The target is a MoaD family protein from Eubacteriales Family XIII. Incertae Sedis.

Target sequence: MKIKYFAYYRQDTGRKSEELDLAPLTVLELLRYLGQRYGKRFSDRILYRGGEDINHQVIVLLNGRNIDFLQGNETIVQREDEVLLFPRIAGG

Starting minibinder: MREEVKIFAALFGAESEREAEYLLEQLGRYYEVYPEEIVEGLAEYFGVDEDFLRRLFEEVIRERRQ

The predicted pose of the binder on its target:
């Protein structure tokens, strides 16, 4: 699966994108993996309550579609999928 | 649905006008702040020209402000 990072997520991870050779997993499990991989600053930006939930500040697109229109946290990411991570830009 | 929104929906694979507009609001705000990053990333992802995406975002943002 391929992950693309945008805005300050690029600074957190040190890269614009990467390919991961992971078995299919949920979006929540994927973000937990990435949080462990890149450390607390990134983990706190993308996860909530110690990794029990995805942070509402992150926009997750799976093959161009927002997971809010799929199965949310439990949406399955396949080996061939592409995941885009954007910080939400809102006054809120 | 306006033509620019239809093009955007087709590009992202949105299955309804509501889904397309939801995504446009989020990414349009992103584009207004980080236009070069989002255009570069999405152009590479979709295999389209950066200028095409810029024009698409600009038209969509203009329509939304009406």
């Amino acid at each position: 699966m391929k992950i693309k990072y945008f805005a300050y997520y690029r600074q957190d991870t040190g890269r614009k994108s990467e390919e991961l050779d992971l078995a299919p997993l949920t979006v929540l499990e994927l973000l937990r993996y990435l949080g462990q991989r890149y450390g607390k600053r990134f983990s706190d930006r993308i996860l909530y309550r110690g990794g029990e939930d995805i942070n509402h500040q992150v926009i997750v697109l799976l093959n161009g579609r927002n997971i809010d229109f799929l199965q949310g946290n439990e949406t399955i990411v396949q080996r061939e999928d592409e995941v885009l991570l954007f910080p939400r830009i809102a006054g809120g | 649905m306006r033509e620019e929104v239809k093009i955007f929906a087709a590009l992202f694979g949105a299955e309804s006008e509501r889904e397309a507009e939801y995504l446009l609001e989020q990414l349009g705000r992103y584009y207004e702040v980080y236009p070069e990053e989002i255009v570069e990333g999405l152009a590479e992802y979709f295999g389209v020209d950066e200028d095409f995406l810029r024009r698409l975002f600009e038209e969509v943002i203009r329509e939304r402000r009406q």

All structures and binding effects described here are computed predictions, and none has been measured experimentally.

## Variant 1: Tyr30Phe

Swap in Tyr30Phe and the binder is predicted to bind more strongly. In helix 2, Tyr30 lies against target Phe6, Ala7, Phe86, Pro87 and Ile89 and hydrogen-bonds to the Ala7 backbone. Phenylalanine loses that bond but keeps every neighbour, suggesting that this nonpolar patch suits a ring without a hydroxyl. This becomes the working design.

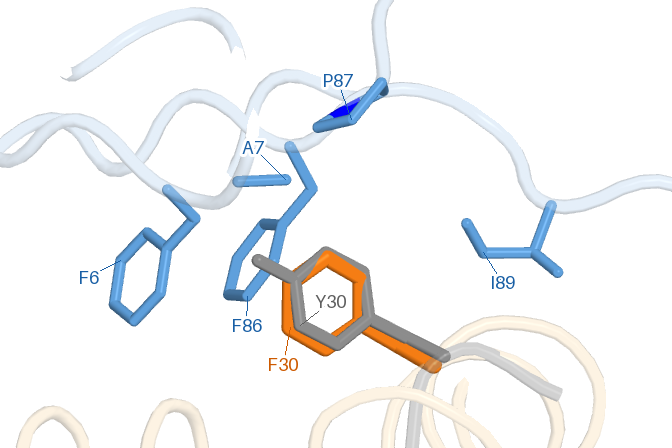
Tyr30Phe beside target Phe6, Ala7, Phe86, Pro87 and Ile89, with the old side chain gray, the new one orange and target residues blue. Dashes in these pictures mark polar contacts in a single prediction; the text counts only contacts that most of the models share.

## Variant 2: Glu19Ser, Phe30Trp, Tyr34Phe

Relative to the working design, Glu19Ser, Phe30Trp and Tyr34Phe greatly weaken the predicted association. Beforehand, Glu19 forms a salt bridge with target Arg65, Phe30 occupies the nonpolar patch, and Tyr34 touches target Ala7 and Ile89. The variant cannot be placed reliably on the target. Lost charge, added bulk or the missing hydroxyl could each contribute.

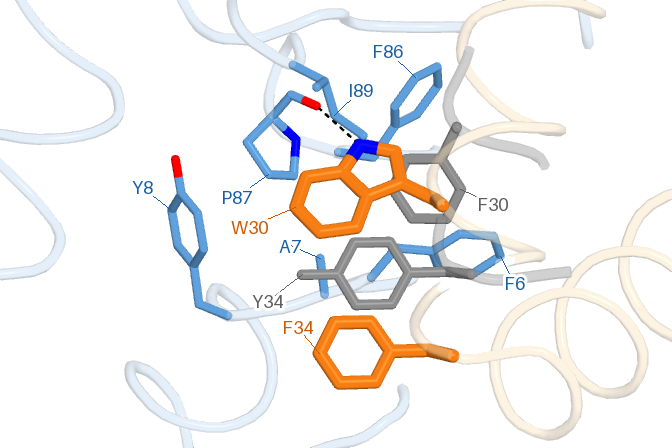
Phe30Trp and Tyr34Phe with target Phe6, Ala7, Tyr8, Phe86, Pro87 and Ile89.

## Variant 3: Phe12Tyr, Tyr34Trp

Compared with the working design, Phe12Tyr with Tyr34Trp is expected to bind far worse. Phe12 in helix 1 rests on target Gly64, and loop residue Tyr34 on target Ala7 and Ile89. Both replacements are larger and may crowd these sites, but there is no dependable structure to check.

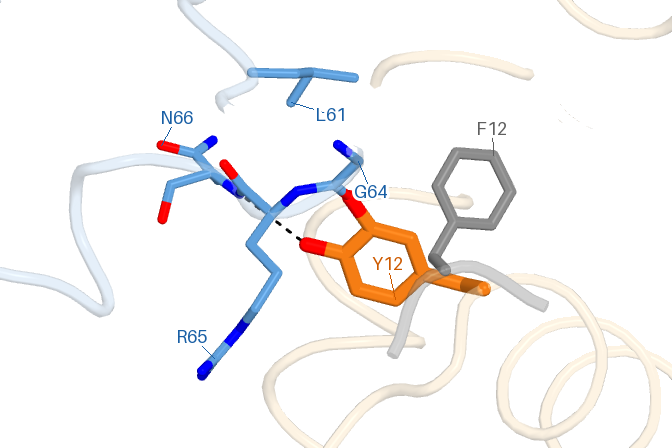
Phe12Tyr near target Leu61, Gly64, Arg65 and Asn66.

## Variant 4: Ile38Leu

For Ile38Leu, modelled binding shows a gain over the working design. Both side chains reach from helix 3 to target Phe86, so the contacts do not explain the difference. Leucine's greater preference for helices may help. The mutation is carried forward.

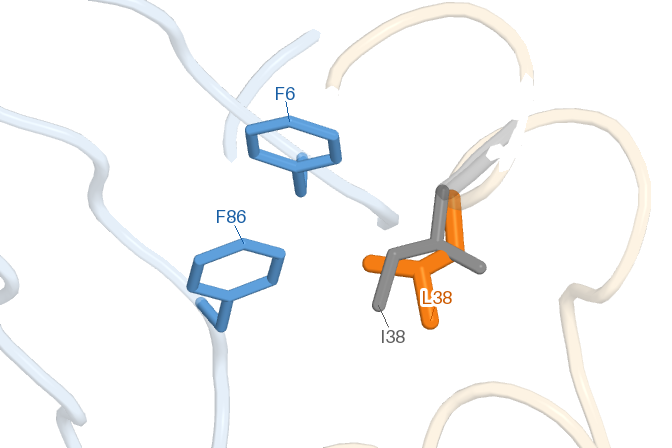
Ile38Leu beside target Phe6 and Phe86.

## Variant 5: Ala14Leu

The Ala14Leu variant binds the target worse, according to the prediction. Loop residue Ala14 has no lasting target contact, whereas leucine reaches target Arg65, and binder Arg29 gains a hydrogen bond to the backbone of target Gly91. Extra contacts need not help: leucine may intrude on an arginine that already pairs with binder glutamates. Alanine stays.

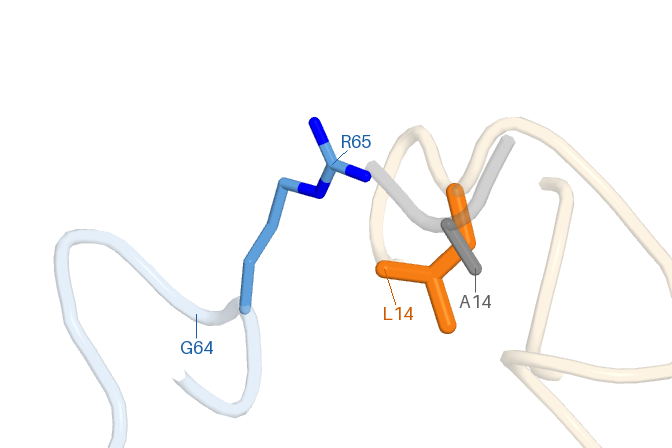
Ala14Leu near target Gly64 and Arg65.

## Variant 6: Glu15Asp, Glu19Asp, Glu40Arg

Introduce Glu15Asp, Glu19Asp and Glu40Arg, and predicted binding ends up much weaker. In the working design, Glu15 and Glu19 form salt bridges with target Arg65, and Glu40 with target Lys16. The new arrangement is uncertain. The aspartates may fall short, and arginine may repel the lysine, but these effects cannot be separated.

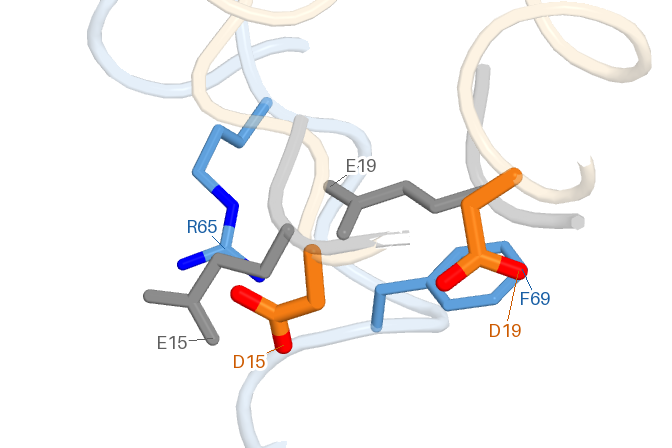
Glu19Asp and Glu15Asp, overlaid on the earlier design's pose, with target Arg65 and Phe69.

## Variant 7: Tyr34Leu

Relative to the working design, Tyr34Leu sharply weakens the modelled association. Tyrosine leans on target Ala7, and with leucine no trustworthy complex emerges. As the only mutation, it shows that this loop position matters, perhaps because a broad ring covers the surface better than a branched chain.

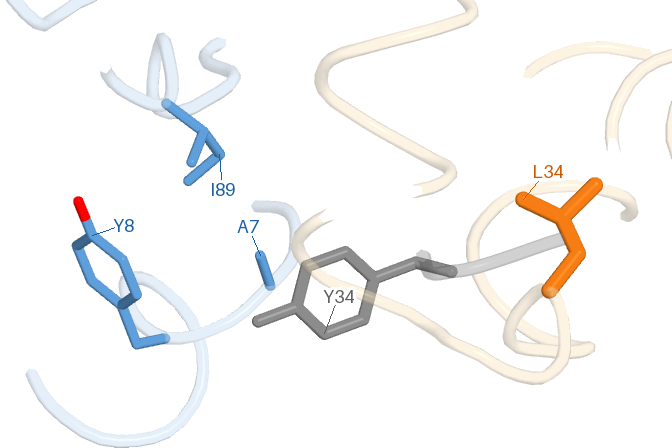
Tyr34Leu with target Ala7, Tyr8 and Ile89.

## Variant 8: Leu24Ala

Against the working design, Leu24Ala is predicted to bind about the same. Neither residue at this helix 2 position holds a target contact, which fits the result, although binder Arg29 loses touch with target Gly91. The working design is unchanged.

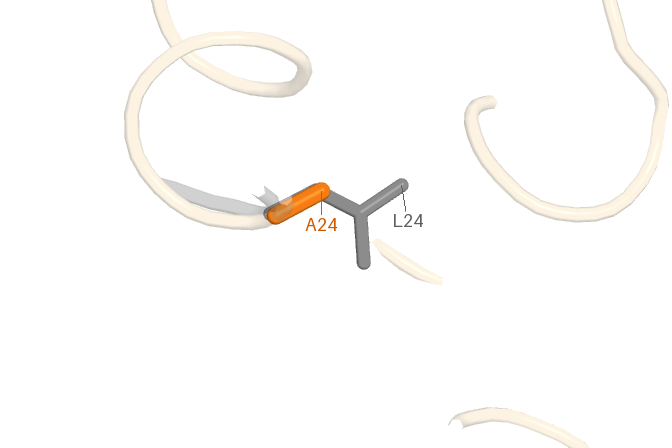
Leu24Ala, with no target residue close enough to draw.

## Variant 9: Phe30Ala

For Phe30Ala, computed binding shows a loss relative to the working design. The ring spans the nonpolar patch, while alanine only grazes target Ile89. Binder Val33 and Tyr34 pick up contacts with target Ile89 and Pro87 respectively, but binder Glu37 no longer lies against target Phe6 and Arg10. The neighbours apparently cannot replace the ring, and Phe30 stays.

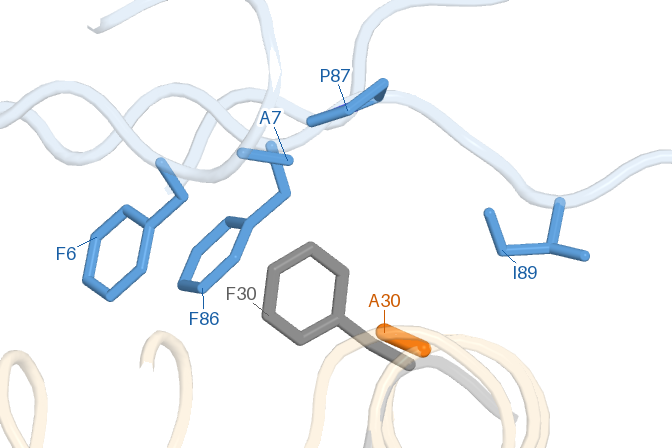
Phe30Ala amid target Phe6, Ala7, Phe86, Pro87 and Ile89.

## Variant 10: Glu37Trp

The Glu37Trp variant is expected to bind far worse than the working design. From helix 3, Glu37 touches target Phe6, forms a salt bridge with target Arg10 and hydrogen-bonds to the backbone of target Ala7. Tryptophan merely rests against that alanine, and binder Phe30 loses target Phe6. Bulk seems a poor substitute for well-placed polar bonds.

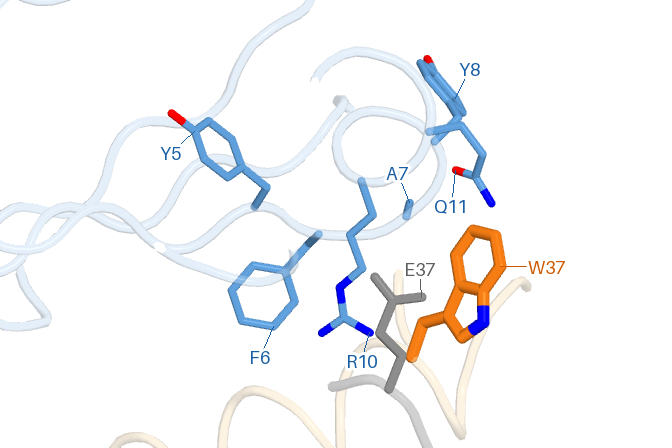
Glu37Trp near target Tyr5, Phe6, Ala7, Tyr8, Arg10 and Gln11.

## Variant 11: Phe12Tyr, Glu19Arg

Swap in Phe12Tyr and Glu19Arg, and predicted binding falls far below the working design's. Phe12 ordinarily meets target Gly64, and Glu19 target Arg65 and Phe69, but the new contacts cannot be assigned reliably. Repulsion between arginines is plausible. However, Phe12Tyr also appears in variant 3, so its hydroxyl may share the blame.

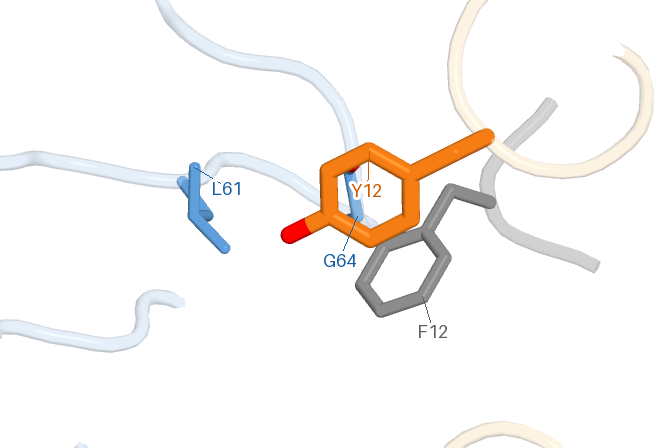
Phe12Tyr beside target Leu61 and Gly64.

## Variant 12: Tyr22His, Tyr45Leu

Relative to the working design, Tyr22His and Tyr45Leu strengthen the predicted association. In helix 2, His22 keeps tyrosine's contact with target Phe69 but drops its hydrogen bond to target Asp68. In helix 3, Leu45 retains target Asn63 and Glu82 and adds Leu84, a natural nonpolar partner.

Binder Leu27 also reaches target Leu61, while target Lys4 gains a hydrogen bond to the backbone of binder Gly41 and contact with binder Glu44. Smaller side chains may let the helices settle closer, though neither mutation can be credited alone. Both are kept.

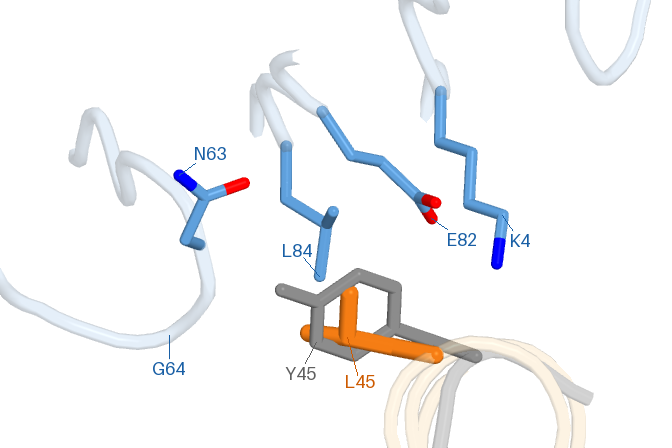
Tyr45Leu with target Lys4, Asn63, Gly64, Glu82 and Leu84.

## Variant 13: Glu37Ala

Compared with the working design, Glu37Ala is predicted to bind much worse. Alanine only brushes target Phe6 and Arg10, giving up the salt bridge and backbone hydrogen bond, and binder Glu44 sits less snugly against target Lys4. Since both small and large replacements suffer, the carboxylate probably matters.

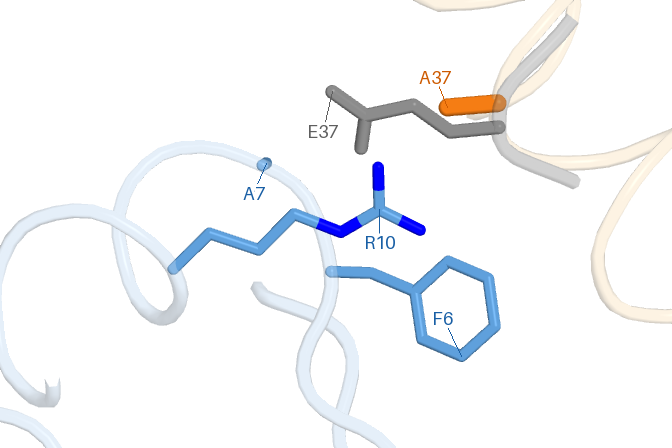
Glu37Ala beside target Phe6, Ala7 and Arg10.

## Variant 14: Gly13Asp, Phe30Leu

For Gly13Asp with Phe30Leu, modelled binding shows a large loss against the working design. Loop position 13 scarcely meets target Arg65 either way. Leu30 keeps target Phe86 and Ile89 but loses Phe6, Ala7 and Pro87, and binder Leu27 parts from target Leu61. The reduced coverage echoes Phe30Ala, though replacing glycine may also strain the loop.

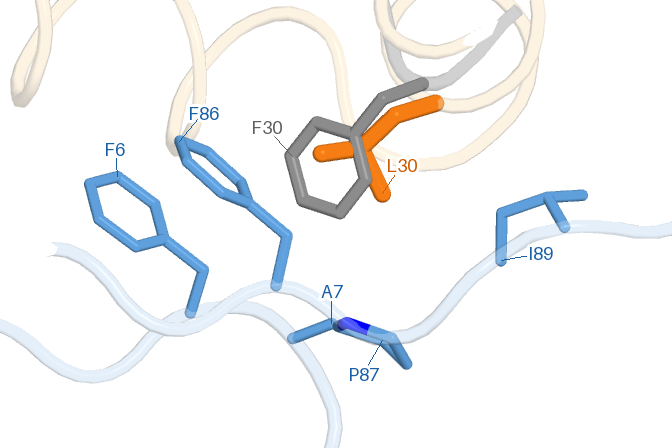
Phe30Leu with target Phe6, Ala7, Phe86, Pro87 and Ile89.

## Variant 15: Gln26Asp

The Gln26Asp variant binds about equally well in the prediction. This helix 2 position stays against target Ile59 and trades a hydrogen bond with target Asn66 for a salt bridge with target Arg88. The exchange appears even, and the working design keeps glutamine.

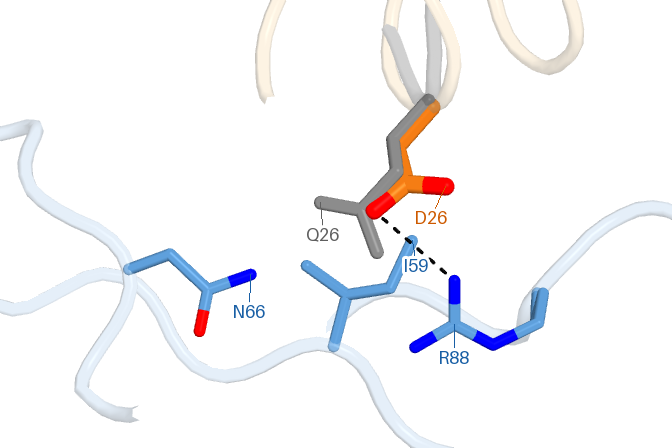
Gln26Asp near target Ile59, Asn66 and Arg88.

## Variant 16: Lys6Glu, Leu24Ala, Glu25Arg

Put Lys6Glu, Leu24Ala and Glu25Arg into the binder, and predicted binding ends up stronger. None of these positions in helices 1 and 2 steadily touches the target before or after. Binder Arg29, however, gains a hydrogen bond to the backbone of target Ala90 and contact with target Gly92, suggesting an indirect effect. Leu24Ala alone is neutral in an earlier background, which hints at the charge changes without isolating either. All three are kept.

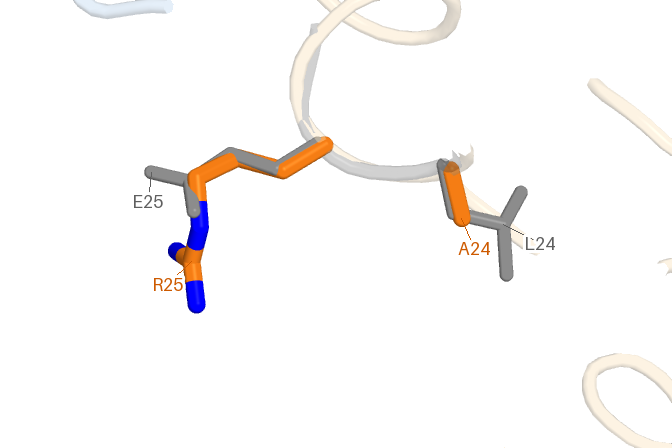
Glu25Arg and Leu24Ala, with no target residue near enough to draw.

## The resulting design

Variant 16 is the best overall and is predicted to bind far better than the start. It carries Lys6Glu, Tyr22His, Leu24Ala, Glu25Arg, Tyr30Phe, Ile38Leu and Tyr45Leu, and its interface is modelled with confidence.

Final sequence: MREEVEIFAALFGAESEREAEHLARQLGRFYEVYPEELVEGLAELFGVDEDFLRRLFEEVIRERRQ

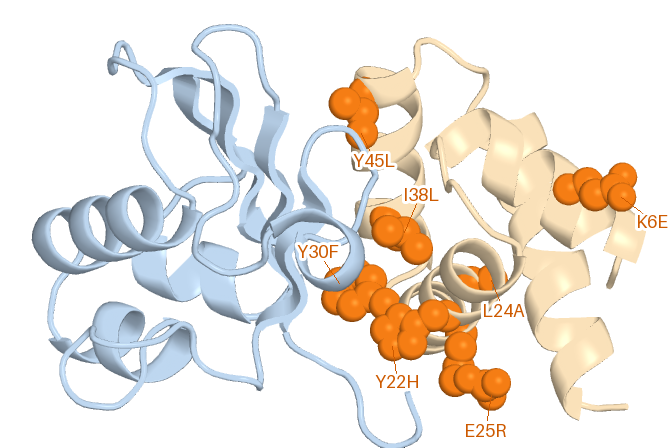
The final complex, with the target pale blue, the binder pale orange and side chains that differ from the start as orange spheres.

## What the target wants

The predictions favor a nonpolar centre: phenylalanine at binder position 30 across target Phe6, Ala7, Phe86, Pro87 and Ile89, supported by tyrosine at 34 and leucine at 38. Beside it they favor glutamate at 37, engaging target Arg10 and the Ala7 backbone. Histidine at 22 and leucine at 45 are favored as a pair. Keeping binder Glu15 and Glu19 against target Arg65, Glu40 acidic and Phe12 against target Gly64 looks prudent, although that evidence comes only from combined mutations.

The predictions disfavor shrinking binder position 30, putting leucine at 14 or 34, and removing the carboxylate at 37. Position 26 accepts glutamine or aspartate, and positions outside the interface, such as 6, 24 and 25, are worth exploring together.